# Substitutions in a minibinder against a FliL family protein

The target is a flagellar basal body-associated FliL family protein from Acetobacteraceae.

Target sequence: MAAALIPAVLAPLHAAQAAEAPKKEFEYVTLGDFTVNLPAASRRMSYVVVSVTLETQAAQTQQFKDLSPRLKQAVLQRLMAMSERQELRPGRTDPTTLRDNLFDSLARIQEEGLKDVVITRLIHS

Starting binder sequence: MEEIAREILRRIFKELKKLGVNFDDFLDELMEHIYKIAVRALEDIGDDLEELKEYLYEMVVNELVAVKPEYADRFREIVSEVLSEFH

Structure prediction before any mutation:
């Protein structure tokens, strides 16, 4: 495990040719699928499934992964509130409004490094 | 039937809080959300207690498993046990 010293001595000669490959500036953290009950006038269940992925700055990606349980709770809480306001009905679900609502809720937990909230699936039942 | 649904949900969420997870405020919000939705469905369910119990089971479990999948078996067990107390 001491080989790191040898590569460090040789690296200046090889570095004359190379910039390292660019580091990825953003990473993705999958929060998962959220099933949210919708108000319905019948005994049949009405719900929506929302699949949520975060786009994060690489420097903060691990913080978002560590916070995942809190972030999932915040997503479901916001979706429940939106459901009660009739904002998740078929034909009335504005993807931009949905993304903005989720971003706002998650940014209250961890704003630094949160670049976007990506809705990868939105399925009404 | 509304009072029965409310009492069933109150009992379920009282037992869920005993799991010792730090979810109390969240669970209260979830209970109220499910109650509001269930009341709208009661027109079709009427006085069919077994259908109400099946409806509440699915609603509670569906939303909880997304947040805490590691507790899914415990959630199903608790909800089923409470529902078995209503006749």

All structures and outcomes here are computed predictions, with nothing measured in a laboratory.

## Trial 1: F23D

Q: The binder's loop residue Phe23 only grazes target Gln73. What does F23D do?

A: Predicted binding is greatly improved, and F23D enters the parent sequence, the best design so far. Asp23 also just grazes Gln73, but binder Tyr55 gains hydrogen bonds to the backbone of target Arg43 and Arg44, and binder Glu63 meets target Leu76. A small, polar loop residue may help indirectly by changing how the helices sit.

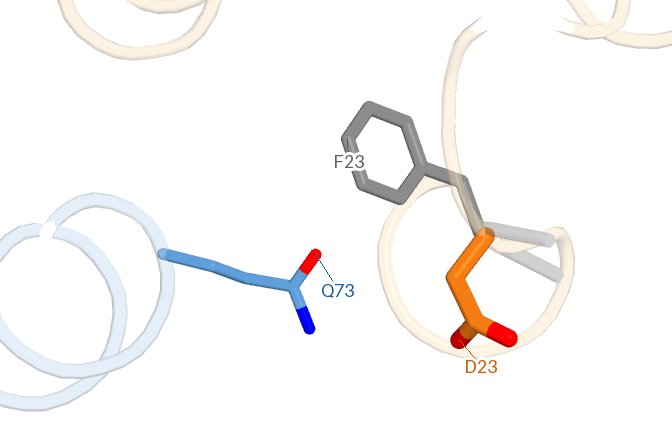
F23D beside target Gln73, with the old side chain gray, the new one orange and target residues blue. Only one of the repeated predictions is pictured each time, with dashes for its possible hydrogen bonds; the discussion ignores those that don't recur across predictions.

## Trial 2: N22F

Q: Asn22, in the same binder loop, has no consistent target contact. How does N22F fare?

A: It ranks about the same, so the parent sequence stays. Phe22 brushes target Gln73, probably too lightly to matter, while contacts elsewhere are both gained and lost.

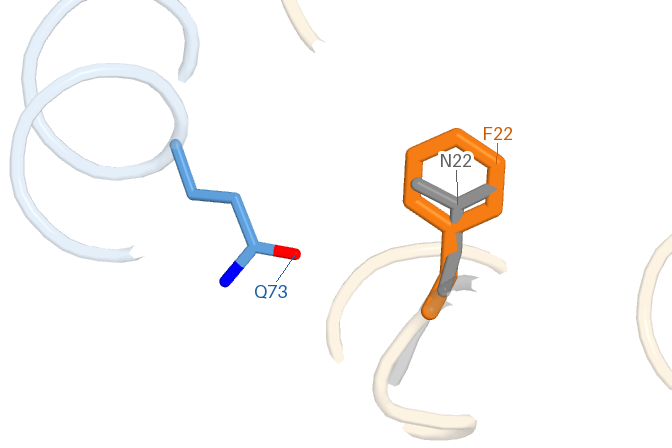
N22F beside target Gln73.

## Trial 3: H33R

Q: His33, in binder helix 2, lies against target Met80 and Glu84 and hydrogen-bonds to the latter. What follows from H33R?

A: Predicted binding is sharply reduced, and His33 stays. The variant cannot be placed reliably on the target. Although arginine could pair with glutamate, it may be too long for the space the ring occupies.

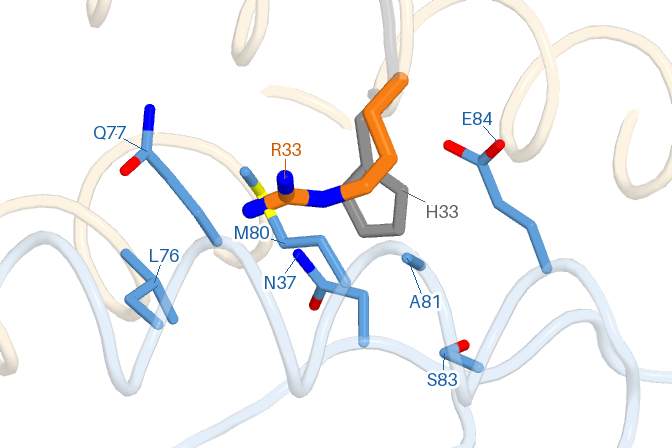
H33R overlaid on the parent's pose, with target residues including Met80 and Glu84.

## Trial 4: R40D

Q: Arg40, in binder helix 2, makes only glancing contact with target Ala40. What happens when R40D reverses its charge?

A: The design ranks worse and is dropped. Asp40 skims target Pro39 and Ala40, and binder Tyr55 loses its hydrogen bonds to the target backbone. Those also vanish in trial 2 without a penalty, so the contacts leave this result unexplained.

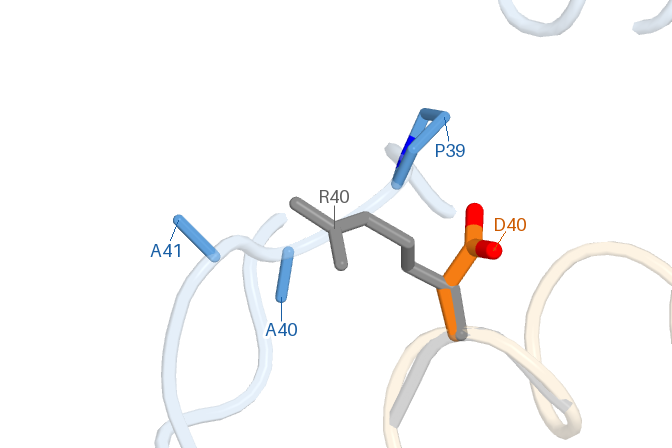
R40D near target Pro39, Ala40 and Ala41.

## Trial 5: E29W

Q: Glu29, in binder helix 2, hydrogen-bonds to target Gln77 and rests against it and Met80. How does E29W compare?

A: It ranks far worse, so Glu29 remains. No dependable binding arrangement emerges. Tryptophan probably gives up the hydrogen bond and may crowd the target helix.

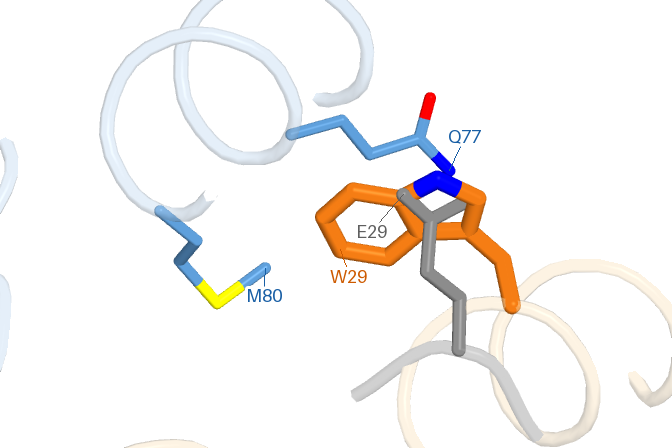
E29W with target Gln77 and Met80.

## Trial 6: H33L

Q: Binder His33 touches target Met80 and hydrogen-bonds to Glu84. What is the effect of H33L?

A: Predicted binding is greatly reduced, and the substitution is discarded. The binder's placement is again uncertain. With both leucine and arginine faring poorly, this position seems to need histidine's combination of compact shape and hydrogen bonding.

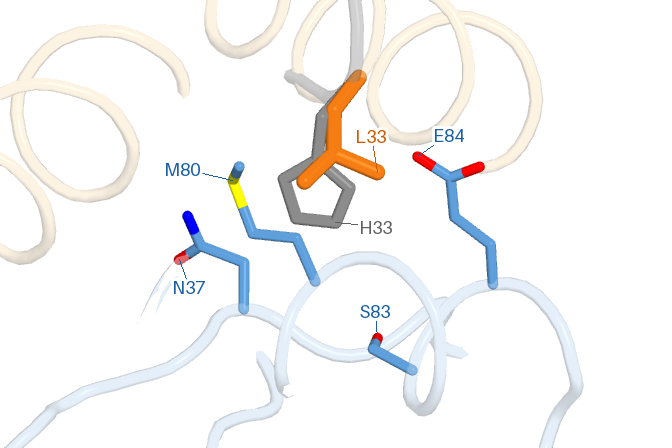
H33L overlaid on the parent's pose, with target Asn37, Met80, Ser83 and Glu84.

## Trial 7: I37A

Q: Ile37, in binder helix 2, nestles against target Asn37, Leu38 and Pro39. What does I37A change?

A: The variant ranks far worse and is set aside. Its contacts cannot be predicted with confidence, but alanine likely leaves a gap where the target's strand becomes a loop.

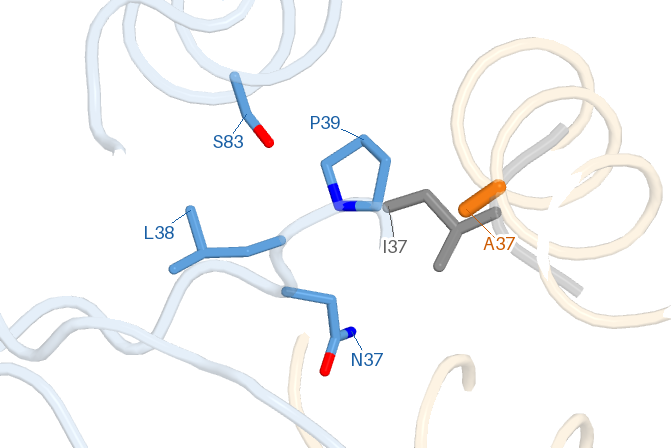
I37A with target Asn37, Leu38, Pro39 and Ser83.

## Trial 8: E58I

Q: Glu58, in binder helix 3, leans on target Met45. Where does E58I rank?

A: Predicted binding is essentially unchanged, and the parent sequence keeps Glu58. Ile58 touches the same methionine, suggesting that this contact needs side-chain carbons more than a charge.

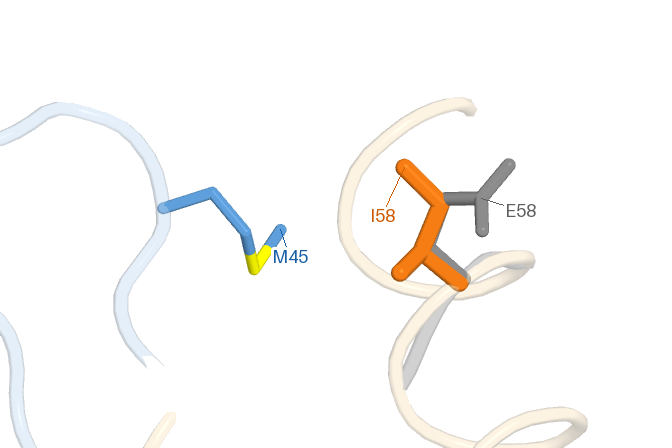
E58I beside target Met45.

## Trial 9: K36I

Q: Lys36, in binder helix 2, forms a salt bridge with target Glu84. What comes of K36I?

A: Predicted binding is much reduced, so Lys36 stays. The modelled complex is unreliable. Isoleucine cannot form the salt bridge, which is the likely cost.

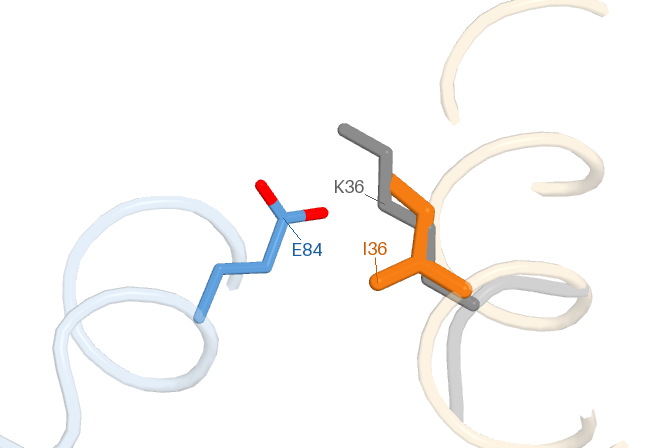
K36I beside target Glu84.

## Trial 10: E63S

Q: Glu63, in binder helix 3, touches target Val36, Leu76 and Met80 and hydrogen-bonds to Asn37's side chain and backbone. How does E63S fare?

A: It ranks worse and is not kept. Ser63 scarcely reaches target Leu76, and binder Ile37 loses contact with target Asn37 and Leu38. Serine appears too short to span the target's strand and helix.

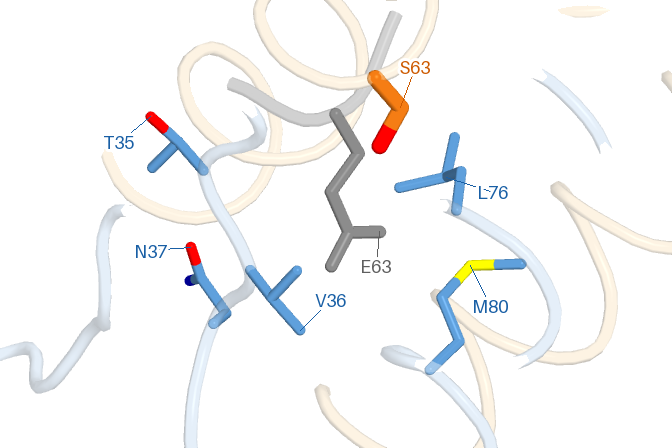
E63S with target Thr35, Val36, Asn37, Leu76 and Met80.

## Trial 11: K36R

Q: Binder Lys36 pairs with target Glu84. What happens with K36R, another positive side chain?

A: Predicted binding is reduced, and lysine is retained. Arg36 keeps the salt bridge, though binder Tyr55 loses its hydrogen bonds and binder Glu63 leaves target Met80. Charge alone seems insufficient, but the contacts do not clearly explain the preference for lysine.

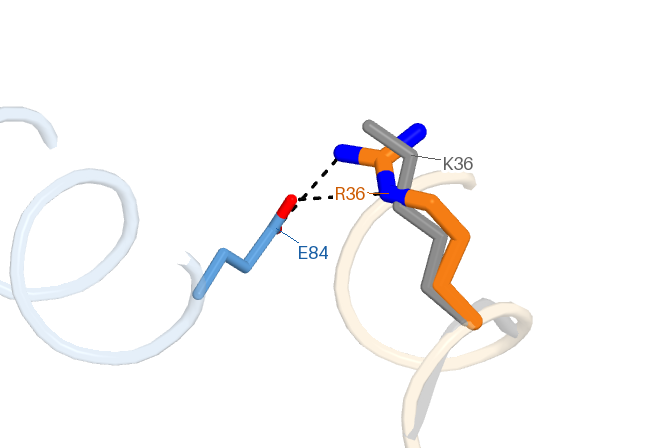
K36R beside target Glu84.

## Trial 12: Y55E

Q: Tyr55, in binder helix 3, lies along target Arg43, Arg44 and Met45, hydrogen-bonding to both arginines' backbones. What does Y55E do?

A: This variant ranks worse, leaving Tyr55 in place. Glu55 touches only Met45, which binder Glu58 no longer reaches. The broad ring apparently suits this loop better than a negative charge, despite the nearby arginines.

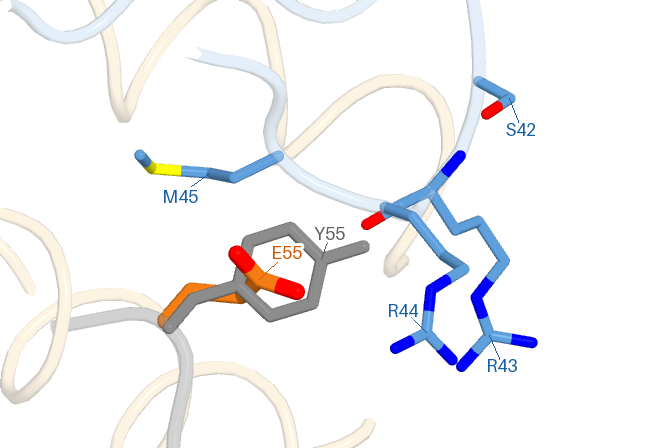
Y55E with target Ser42, Arg43, Arg44 and Met45.

## Trial 13: E63Y

Q: Binder Glu63 hydrogen-bonds to target Asn37 and contacts Val36, Leu76 and Met80. How does E63Y compare?

A: Predicted binding is improved, and E63Y joins F23D in the parent sequence. Tyr63 retains the bond to Asn37's backbone and the contacts with Val36, Leu76 and Met80, although binder Tyr55 loses its hydrogen bonds. An aromatic ring plausibly fills this hydrophobic patch better than glutamate or serine while still offering a polar tip.

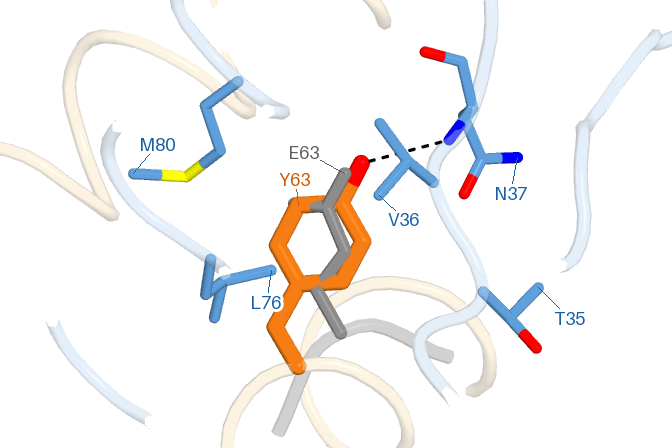
E63Y with target Thr35, Val36, Asn37, Leu76 and Met80.

## Trial 14: A66Q

Q: Ala66, in binder helix 3, sits against target Phe34. What follows from A66Q?

A: The design ranks better and becomes the parent sequence. Gln66 touches target Thr35 and Leu76 and hydrogen-bonds to Thr35's backbone. Among other shifts, binder Ala41 gains a backbone hydrogen bond with target Ala40, and binder Glu43 meets target Ala41. Glutamine's reach probably helps by letting its amide engage the target strand.

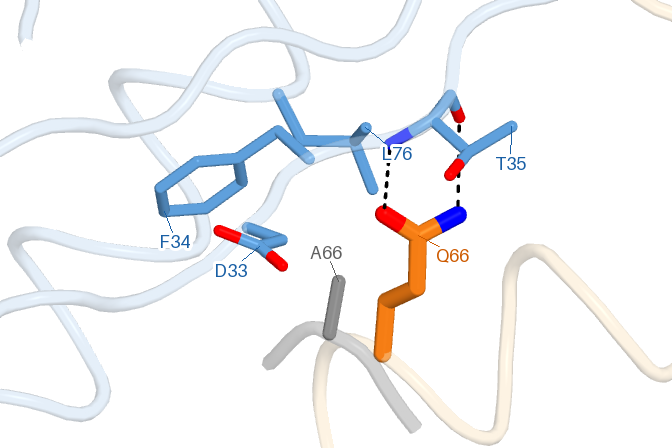
A66Q with target Asp33, Phe34, Thr35 and Leu76.

## Trial 15: M59F

Q: Met59, in binder helix 3, contacts target Asn37 and Met45. What is the effect of M59F?

A: Predicted binding is strongly reduced, so Met59 stays. Phe59 touches only Met45, binder Ile37 loses target Pro39, and binder Ala41 loses its backbone bond. The rigid ring may disturb a fit that flexible methionine allows.

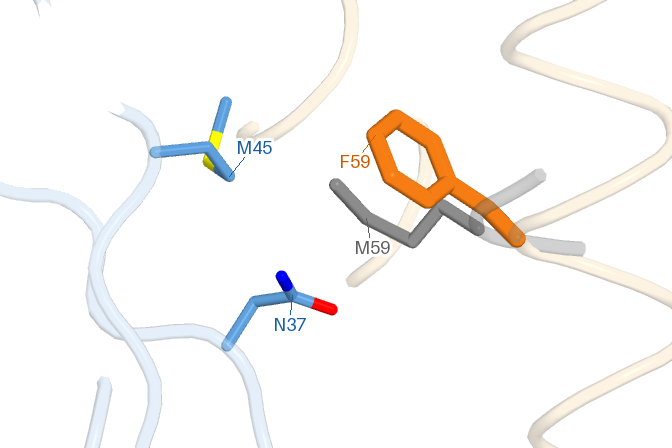
M59F with target Asn37 and Met45.

## Trial 16: I37N

Q: Binder Ile37 now rests on target Asn37 and Pro39. Where does I37N rank?

A: It ranks far worse and is discarded. The new asparagine makes only faint contact with target Asn37, Leu38, Pro39 and Glu84. Together with I37A, this suggests a need for hydrophobic bulk here.

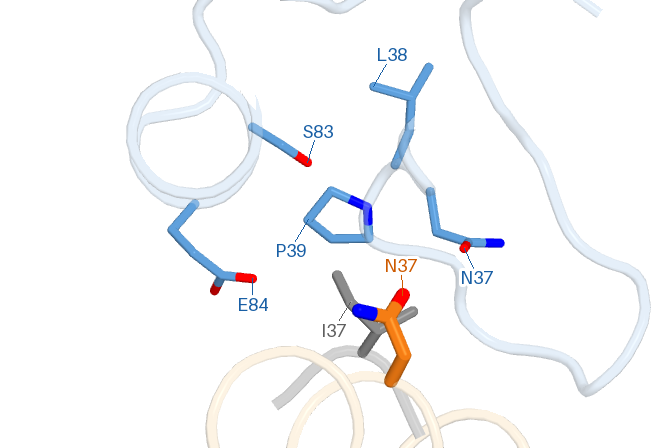
I37N with target Asn37, Leu38, Pro39, Ser83 and Glu84.

## Trial 17: N22F

Q: Binder Asn22 still lacks a lasting target contact. What does N22F do in the current parent sequence?

A: Predicted binding is about the same, and Asn22 remains. Phe22 now lies against target Gln73, but losses elsewhere, including binder Ile37's contact with target Pro39, may offset any gain.

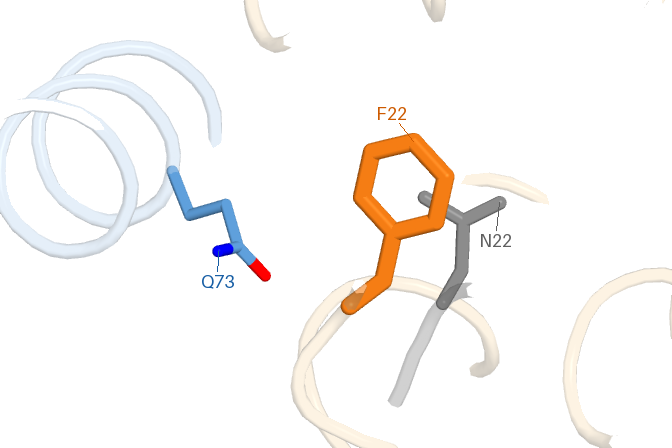
N22F near target Gln73.

## Trial 18: E43F

Q: Glu43, in binder helix 2, touches target Ala41. How does E43F fare?

A: The variant ranks far worse and is dropped. It has no trustworthy placement, so contacts cannot explain the result. A bulky nonpolar ring may fit poorly beside this target loop.

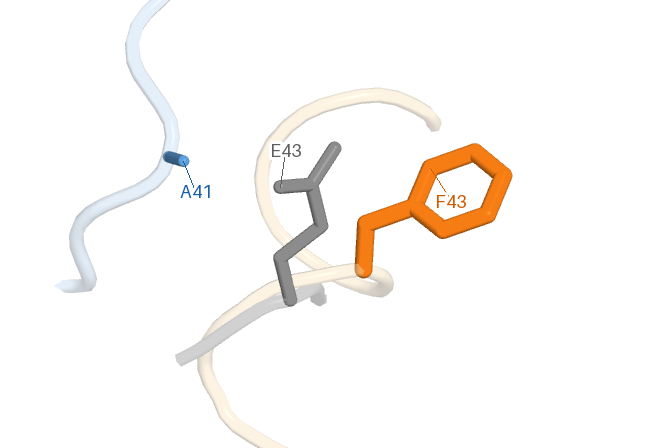
E43F overlaid on the parent's pose, beside target Ala41.

## Trial 19: F26M

Q: Phe26, in binder helix 2, lies across target Gln73 and Gln77. What comes of F26M?

A: Predicted binding is effectively unchanged, and the parent sequence stands. Met26 contacts only Gln73, which suggests that the aromatic ring is not essential.

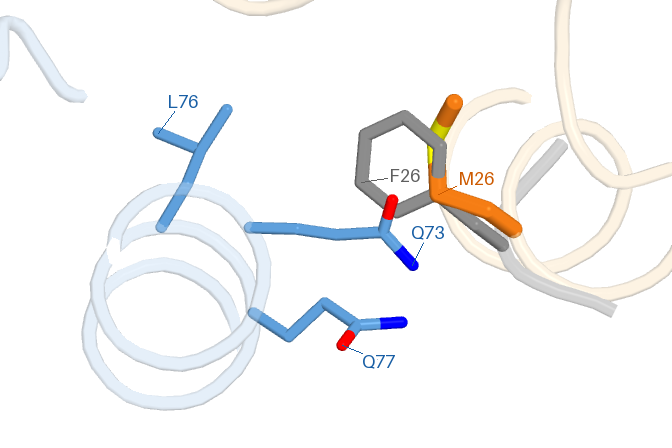
F26M with target Gln73, Leu76 and Gln77.

## The final design and what the target wants

The best design carries F23D, E63Y and A66Q. It ranks far better than the start, and its interface is predicted with confidence.

Final sequence: MEEIAREILRRIFKELKKLGVNDDDFLDELMEHIYKIAVRALEDIGDDLEELKEYLYEMVVNYLVQVKPEYADRFREIVSEVLSEFH

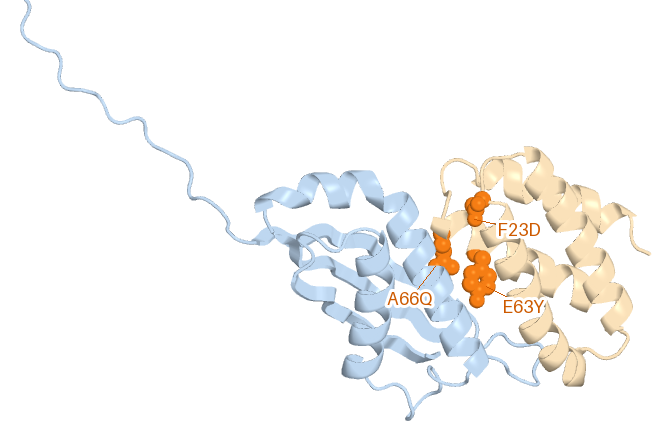
The final complex, with the target pale blue, the binder pale orange and the substituted side chains as orange spheres.

Along binder helix 2, the predictions favor polar partners for the target helix: Glu29 for target Gln77, and His33 and Lys36 for target Glu84. Beside them, binder Ile37 supplies hydrophobic bulk against target Asn37 and Pro39.

Along binder helix 3, they favor side chains that both cover the target's surface and hydrogen-bond to its strand backbone: Tyr63 to target Asn37, and Gln66 to target Thr35. The binder's flexible Met59 and aromatic Tyr55 suit the region around target Met45. In the binder loop, aspartate is strongly preferred to phenylalanine at position 23, despite little direct contact.

The predictions argue against large aromatics at binder positions 29, 43 and 59, very small side chains at 37 and 63, a polar one at 37, and acids at 40 and 55. Neither arginine nor the hydrophobic residues tried can stand in for binder His33 or Lys36. Binder positions 22, 26 and 58 tolerate the hydrophobic substitutions tested, without predicted gain.